Target, an HPt domain-containing protein from Lachnospiraceae: MSMVDELKELGANVDEAMQRFMNNAALYEKMLKKLPNMMKGKQVMEAIETGNIDGAIEIAHTLKGVLGNLSITPLYEAYTDIVALLRQNDMEKAKSILENSFPVEEKVAACIEKYQ

Starting binder, a 75-residue minibinder: SNEKELRFILKRKLKQTKRLISILIDMLEVSRKNSKKDSKGDEEDDEEVEDIIKELKRIRRMVRRLLRILDEDDD

Backbone model:
């Protein structure tokens, strides 16, 4: 089973990724291997909890872009909602979605780290 | 005509290439920022990544120019 096959089981839209990466699976995998160092969900939570809401939005928006580029759909959707809620000052709902996303975030990072 | 069909295929491939280059630039820029904060010993790697980003941006400009030429021919 490949790293990409495992990520598909975690919800990655591999068909979309192949379209974006022009069927270059090796390039997609190379970019995926950068993702664990960019997974800063706990830093978003810390920023919210310390009142640094602009910082939380900046980090979350960056993560949304990275996850979207890599077609990690469930996390992309979560961070899309998190960014929108933070901009609406709904910190309680944003924190709830963020906390609920941590198990998927951990599984994605652990999957990729197995193939480093 | 065969020529018109090949031109549409070329435009589609150039648009896909431009989008992919933008993805690579975005990912490498985020990766570079994270690497600089976490490591003092990676200055040589950061310079190489920065050169790659510059070259990708140059190629993207060339692709944008080609797309403009193809769009003018379609009009």
């Amino acid at each position: 089973m490949s790293m990409v096959d495992e990520l598909k089981e975690l919800g990655a839209n591999v068909d979309e990724a192949m379209q974006r990466f022009m069927n270059n699976a090796a390039l997609y995998e190379k970019m995926l291997k950068k993702l664990p160092n960019m997974m800063k969900g706990k830093q978003v939570m810390e920023a919210i909890e310390t009142g640094n809401i602009d910082g939380a939005i900046e980090i979350a928006h960056t993560l949304k872009g990275v996850l979207g580029n890599l077609s990690i759909t469930p996390l992309y959707e979560a961070y899309t909602d998190i960014v929108a809620l933070l901009r609406q000052n709904d910190m309680e709902k944003a924190k709830s979605i963020l906390e609920n996303s941590f198990p998927v975030e951990e599984k994605v990072a652990a999957c990729i780290e197995k193939y480093q | 005509s065969n020529e018109k069909e090949l031109r549409f295929i070329l435009k589609r491939k150039l648009k896909q290439t431009k989008r992919l280059i933008s993805i690579l630039i975005d990912m490498l820029e985020v990766s570079r920022k994270n690497s600089k904060k976490d490591s003092k010993g990676d200055e040589e790697d950061d310079e190489e990544v920065e050169d790659i980003i510059k070259e990708l941006k140059r190629i993207r400009r060339m692709v944008r120019r080609l797309l403009r030429i193809l769009d003018e021919d379609d009009d």

The binder's first helix lies across a largely helical site. The target offers nonpolar side chains at Phe21, Met22, Leu27, Met31, Met38, Val66 and Leu70, alongside polar ones such as Arg20, Lys34, Asn37, Thr62 and Asn69. All structures and outcomes here are computed, and none has been tested by experiment. Each variant is compared with the current lead, initially the starting binder. Substitutions are always in the binder.

What do Ser35Ala and Asp75Asn do? Neither Ser35, in the first helix, nor Asp75, at the tail, has a steady contact with the target.

Prediction: The variant ranks about the same and is not kept. Neither new residue engages the target, which probably explains the indifference.

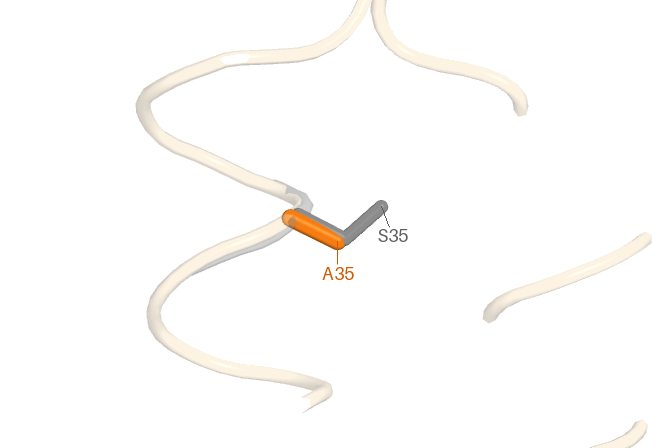
Ser35Ala, with no target residue near enough to draw; close-ups show old side chains in gray, new ones in orange and target residues in blue. Each close-up shows one of several predicted models, with close polar atoms joined by dashes; the text goes by what most predictions agree on, which may be fewer bonds.

What about Leu20Met with Leu24Ile? In the first helix, Leu20 rests on the target's Phe21, Met22 and Leu27, and Leu24 on its Leu27 and Met31.

Prediction: This pair is predicted to bind worse. Met20 keeps the same partners, but Ile24 loses the target's Met31. That gap may be the cost, though either substitution could contribute.

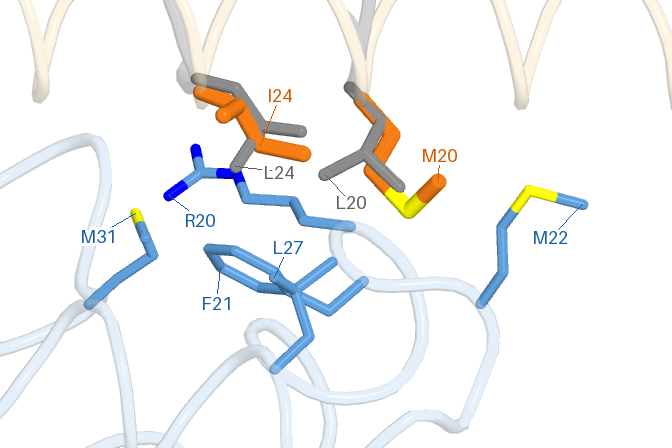
Leu20Met and Leu24Ile beside target Phe21, Met22, Leu27 and Met31.

How do Ile23His and Ser31Met fare? Ile23 lies against the target's Arg20, Phe21 and Asn69, while Ser31 only grazes its Lys34 and Met38.

Prediction: The variant ranks far worse, and the binder adopts a different pose. His23 has no steady partner, while the new methionine meets the target's Met31, Met38 and Leu70. Either larger side chain may be incompatible with the original fit.

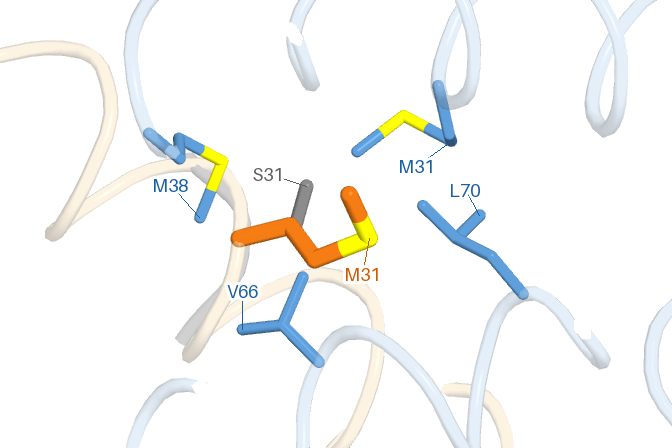
Ser31Met near target Met31, Met38, Val66 and Leu70, with the old binder overlaid on the new pose.

What follows from Leu20Asp and Met27Tyr? Leu20 covers the target's Phe21, Met22 and Leu27. Binder Met27 reaches among the target's Met31, Met38, Val66, Asn69 and Leu70.

Prediction: The variant underperforms badly in silico, with no reliable pose from which to read contacts. A charge on a nonpolar patch and a rigid ring in a confined space are both plausible causes.

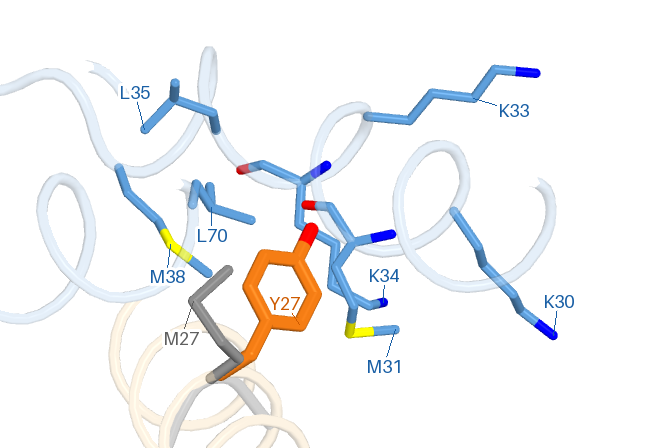
Met27Tyr overlaid on the earlier design's pose, near target Met31, Lys34, Met38 and Leu70.

What happens with Thr17Ala and Ile52Glu? Thr17 brushes the target's Met22, and Ile52, in the second helix, has no steady target contact.

Prediction: The variant is predicted to bind better and becomes the current lead. Ala17 still brushes Met22, and Glu52 forms a salt bridge with the target's Lys30. Binder Asn34 gains the target's Lys40, while binder Met27 loses Met38. The charge pair may help, as may alanine's preference for helices, but their effects cannot be separated.

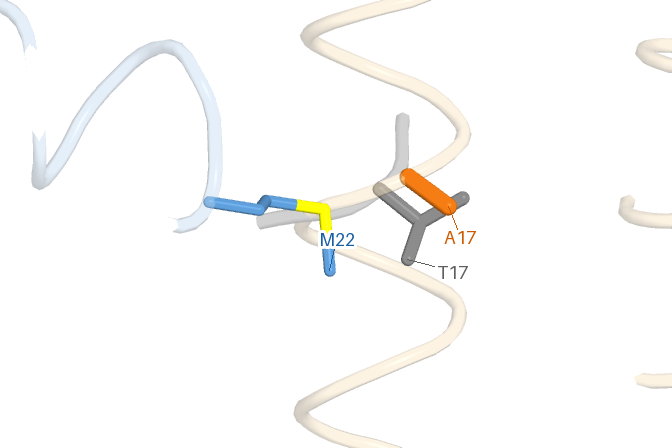
Thr17Ala beside target Met22.

How does the current lead respond to Met27Asn and Leu28Tyr? Its Met27 sits against the target's Met31 and Leu70, and its Leu28 against the target's Met31 and Lys34.

Prediction: It ranks far worse, and no dependable pose emerges. Asparagine probably suits the nonpolar hollow poorly, and tyrosine may crowd the neighboring surface.

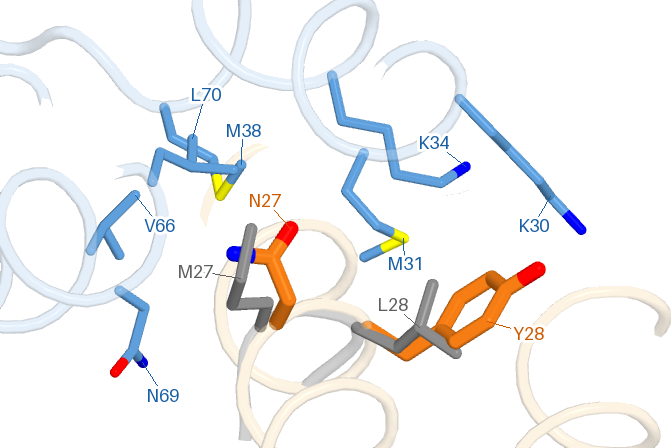
Met27Asn and Leu28Tyr overlaid on the earlier design's pose, near target Met31, Lys34, Val66 and Leu70.

What of Val30Met with Asn34Leu? Val30 nestles against the target's Met38, Thr62 and Val66. Asn34 hydrogen-bonds to the backbone of the target's Asn37 and leans on its Lys40.

Prediction: The variant underperforms in silico. Met30 keeps Thr62 and Val66 but loses Met38. Leu34 gives up the hydrogen bond and meets the target's Met38, Lys40, Thr62 and Leu63, while binder Met27 picks up Asn69. Despite the new contacts, the larger side chains may fit this end of the site less well.

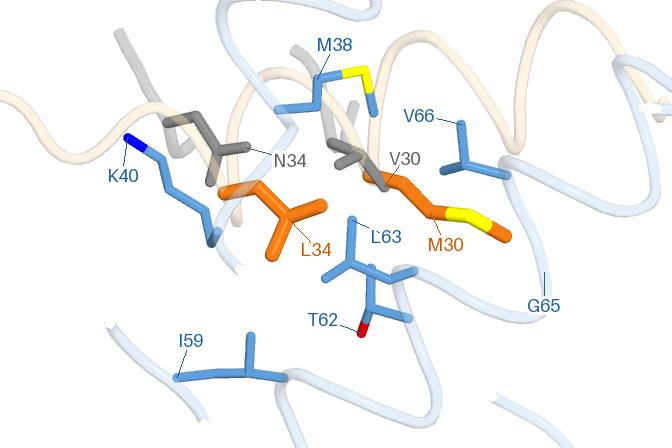
Val30Met and Asn34Leu near target Met38, Lys40, Thr62, Leu63 and Val66.

And Met27Leu with Asn34Ala? Binder Met27 contacts the target's Met31 and Leu70, and Asn34 contacts its Asn37 backbone and Lys40.

Prediction: This variant outperforms the current lead in silico and replaces it. Binder Leu27 touches the target's Met31, Val66, Asn69 and Leu70, Ala34 tucks against Asn37 and Met38, and Ser31 gains the target's Lys34. Salt bridges from binder Lys33 to target Glu58 and from binder Asp38 to target Lys40 disappear. Snugger packing may outweigh the lost polar bonds, though neither substitution can be credited alone.

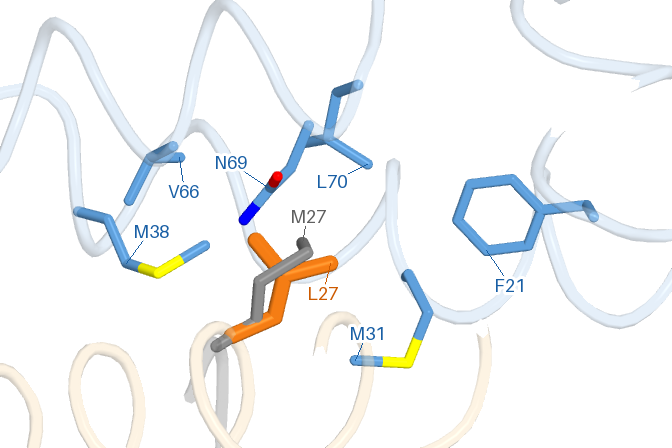
Met27Leu among target Phe21, Met31, Val66, Asn69 and Leu70.

What do Leu24Val and Ser35Glu change? Leu24 rests on the target's Leu27 and Met31, and Ser35 now hydrogen-bonds to its Asn37.

Prediction: The ranking holds about level, so the current lead stays. Val24 keeps both partners, and Glu35 only skims Asn37. Binder Leu28 loses the target's Met31, and Ala34 loses Asn37. A somewhat smaller nonpolar residue seems adequate at 24, and the serine's bond looks dispensable.

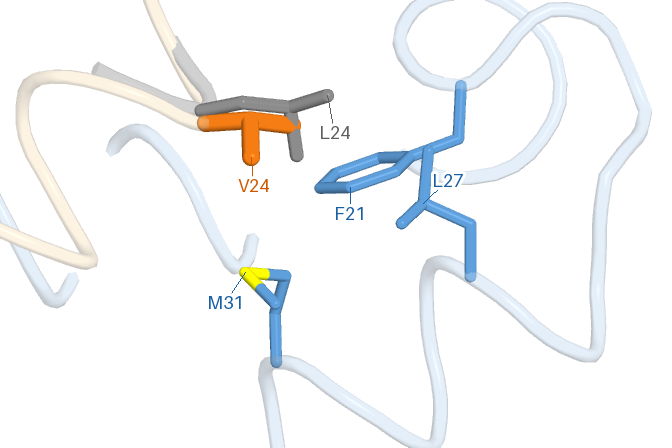
Leu24Val near target Phe21, Leu27 and Met31.

How about Lys11Tyr and Ser31Ala? Lys11, early in the first helix, has no steady partner, while Ser31 lies against the target's Lys34 and Met38.

Prediction: The variant performs comparably in silico and is set aside. Tyr11 makes no steady contact, Ala31 keeps only Lys34, and binder Ala34 and Ser35 lose the target's Asn37. The hydroxyl at 31 apparently adds little.

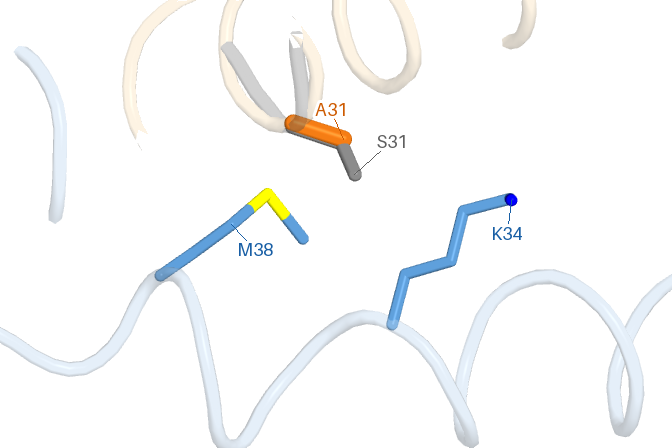
Ser31Ala beside target Lys34 and Met38.

What comes of Val49Thr with Asp75Asn? Neither Val49, in the second helix, nor the terminal Asp75 steadily touches the target.

Prediction: Predicted binding is essentially unchanged, and neither is kept. Both new residues stay off the interface. Binder Asp38 regains its salt bridge with the target's Lys40 while Ala34 and Ser35 lose Asn37, suggesting that these edge contacts shift easily.

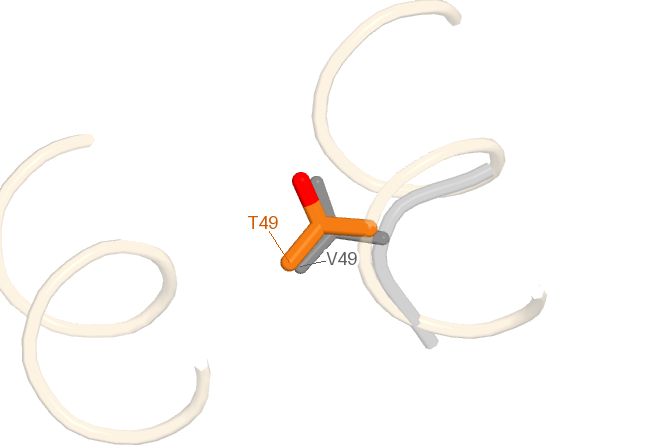
Val49Thr, with no target residue near enough to draw.

What if Ser31Ala is paired with Asp38Asn? Ser31 meets the target's Lys34 and Met38, and Asp38, in a binder loop, grazes its Asn37 and Lys40.

Prediction: The variant ranks alongside the current lead, which stays. Both replacements keep the same contacts. Alanine again appears sufficient at 31, and the loop's charge seems to matter little.

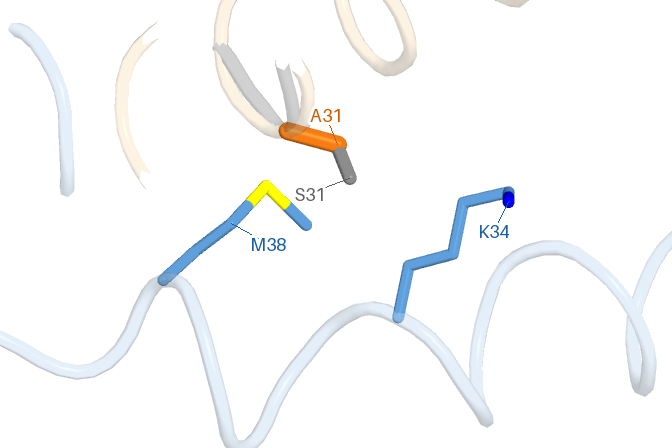
Ser31Ala next to target Lys34 and Met38.

What is the effect of Leu20Ala and Leu24Ala? Leu20 covers the target's Phe21 and Met22, and Leu24 its Leu27 and Met31.

Prediction: The variant is predicted to bind worse. Ala20 retains only Met22, and Ala24 hardly reaches the target's Met31. Binder Ile23 gains Phe21, but Gln16 loses Met22. Methyl groups are probably too short to cover this nonpolar patch.

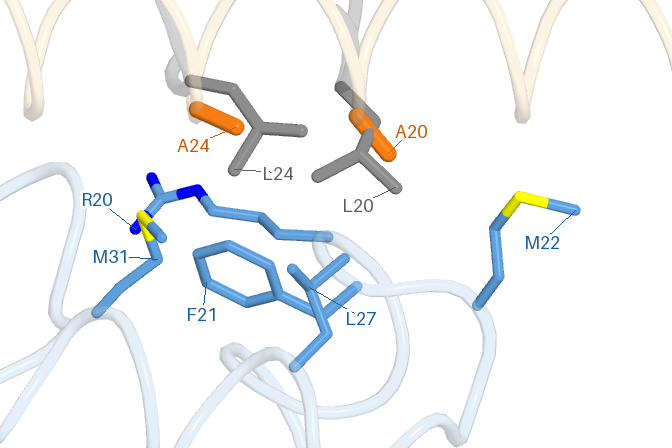
Leu20Ala and Leu24Ala near target Phe21, Met22, Leu27 and Met31.

How do Leu20Glu and Glu44Leu compare? Leu20 sits on the target's Phe21 and Met22, while Glu44, in a loop, has no steady target contact.

Prediction: They rank far worse. Glu20 keeps only Met22, and Leu44 stays off the target. Binder Leu24 and Leu27 pick up Phe21, while Gln16 loses Met22 and Ser35 its bond to Asn37. The likelier culprit is a carboxylate against a nonpolar surface, consistent with the earlier Leu20Asp variant.

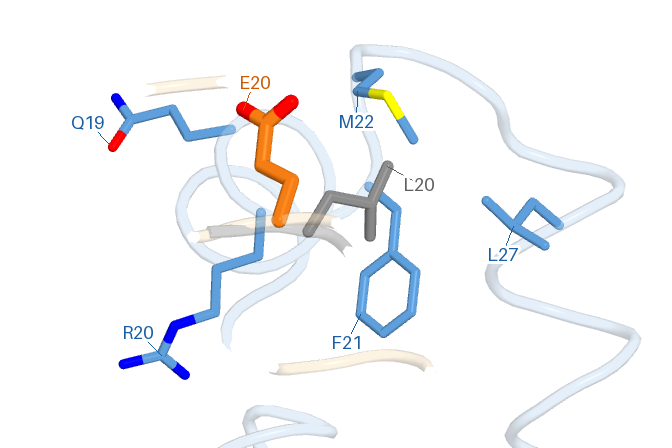
Leu20Glu near target Arg20, Phe21, Met22 and Leu27.

What do Asp26Gln and Ser35Gln bring? Asp26 lightly touches the target's Asn69, and Ser35 hydrogen-bonds to its Asn37.

Prediction: The variant ranks much the same and is not carried forward. Gln26 hydrogen-bonds to Asn69, binder Leu27 loses that residue, and Gln35 only brushes Asn37. The exchanges may cancel, or such exposed bonds may be worth little because water competes for them.

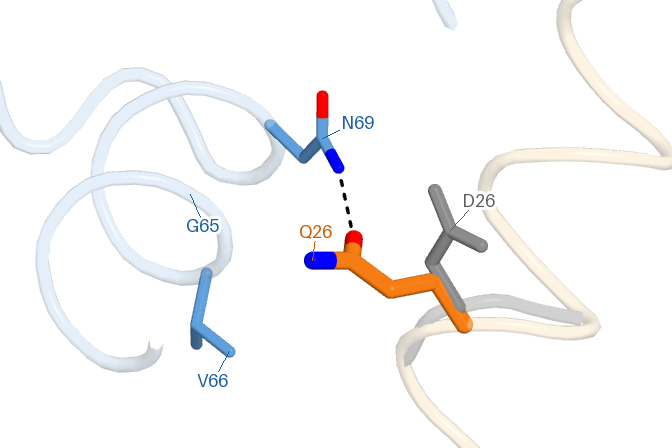
Asp26Gln near target Gly65, Val66 and Asn69.

What about Ile23Thr with Leu24Val? Ile23 lies against the target's Arg20 and Asn69, and Leu24 against its Leu27 and Met31.

Prediction: The variant roughly matches the current lead in silico without displacing it. Thr23 keeps Asn69 but not Arg20, and Val24 keeps only the target's Met31. Threonine resembles isoleucine in its branching and may suit these polar neighbors.

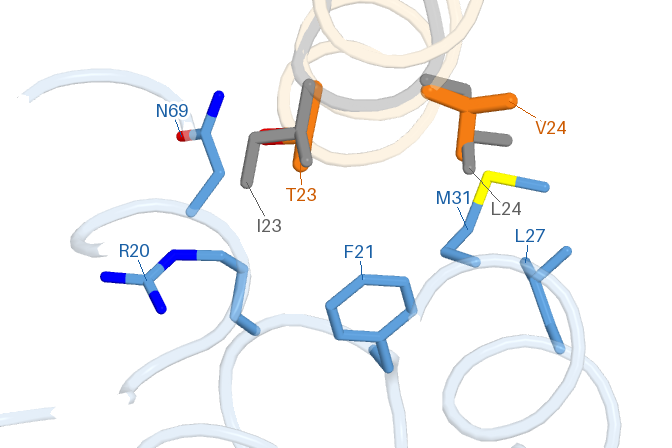
Ile23Thr and Leu24Val near target Arg20, Phe21, Leu27, Met31 and Asn69.

How do Ala17Met and Glu44Asp turn out? Ala17 skims the target's Met22, and the loop residue Glu44 has no steady partner.

Prediction: Modelled binding is about the same, and the current lead stands. Met17 settles against Met22, Asp44 stays clear of the target, and binder Ala34 and Ser35 lose Asn37. Extra packing at this margin seems to earn little.

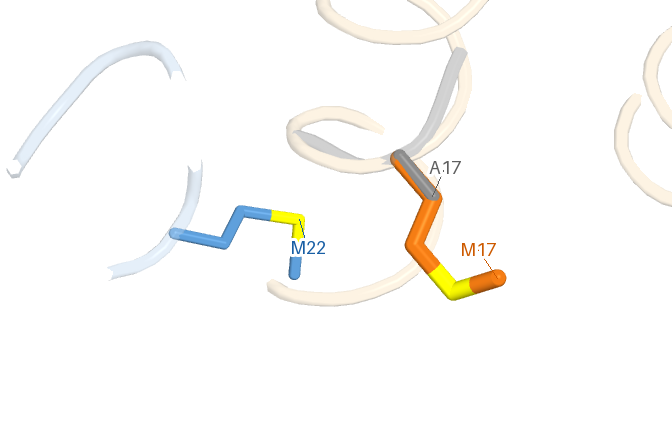
Ala17Met beside target Met22.

What happens with Lys13Val and Leu24Tyr? Lys13 grazes the target's Met22, and Leu24 rests on its Leu27 and Met31.

Prediction: The variant underperforms by a wide margin in silico. Val13 has no steady contact. Tyr24 keeps both partners and hydrogen-bonds to the target's Lys30, while binder Leu28 loses the target's Met31. The contacts do not explain so large a drop; the ring may be too bulky, but Lys13Val could also contribute.

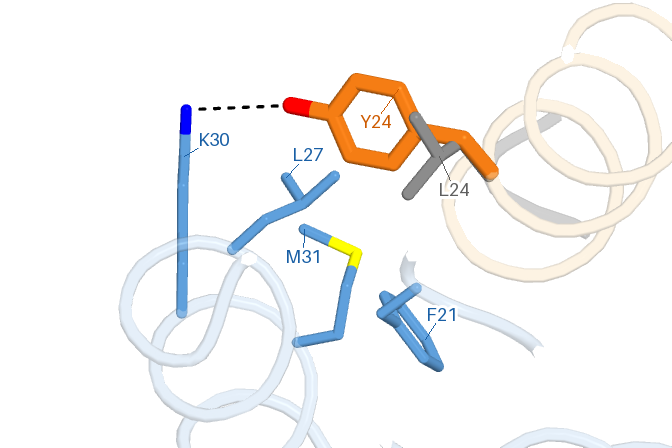
Leu24Tyr near target Phe21, Leu27, Lys30 and Met31.

The best design overall carries Thr17Ala, Met27Leu, Asn34Ala and Ile52Glu. It ranks better than the starting binder and has a confidently predicted interface, although the Glu52 salt bridge is not among its steady contacts.

Final binder: SNEKELRFILKRKLKQAKRLISILIDLLEVSRKASKKDSKGDEEDDEEVEDEIKELKRIRRMVRRLLRILDEDDD

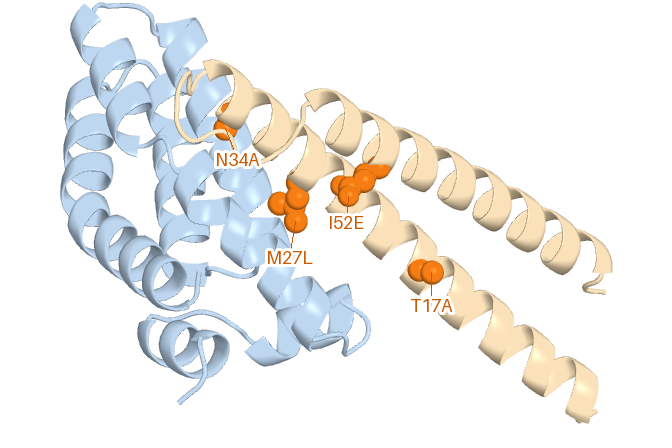
The final complex, with the target in pale blue, the binder in pale orange and side chains that differ from the start as orange spheres.

What does this target want from a binder? The predictions favor a helical face of medium-sized aliphatic residues: leucine at 20 over the target's Phe21 and Met22, leucine or valine at 24 against its Met31, and leucine at 27 among its Met31, Val66, Asn69 and Leu70. Binder Leu28 and Val30 extend this face toward the target's Lys34 and Met38. Position 23 accepts isoleucine or threonine, and small residues appear to suit 31 and 34. Polar contacts from 26, 35 and 38 seem optional.

The predictions disfavor acidic residues at 20, asparagine at 27, alanine at both 20 and 24, rings at 23, 24, 27 or 28, and larger side chains at 30, 31 or 34. Because substitutions came in pairs, each preference is an inference.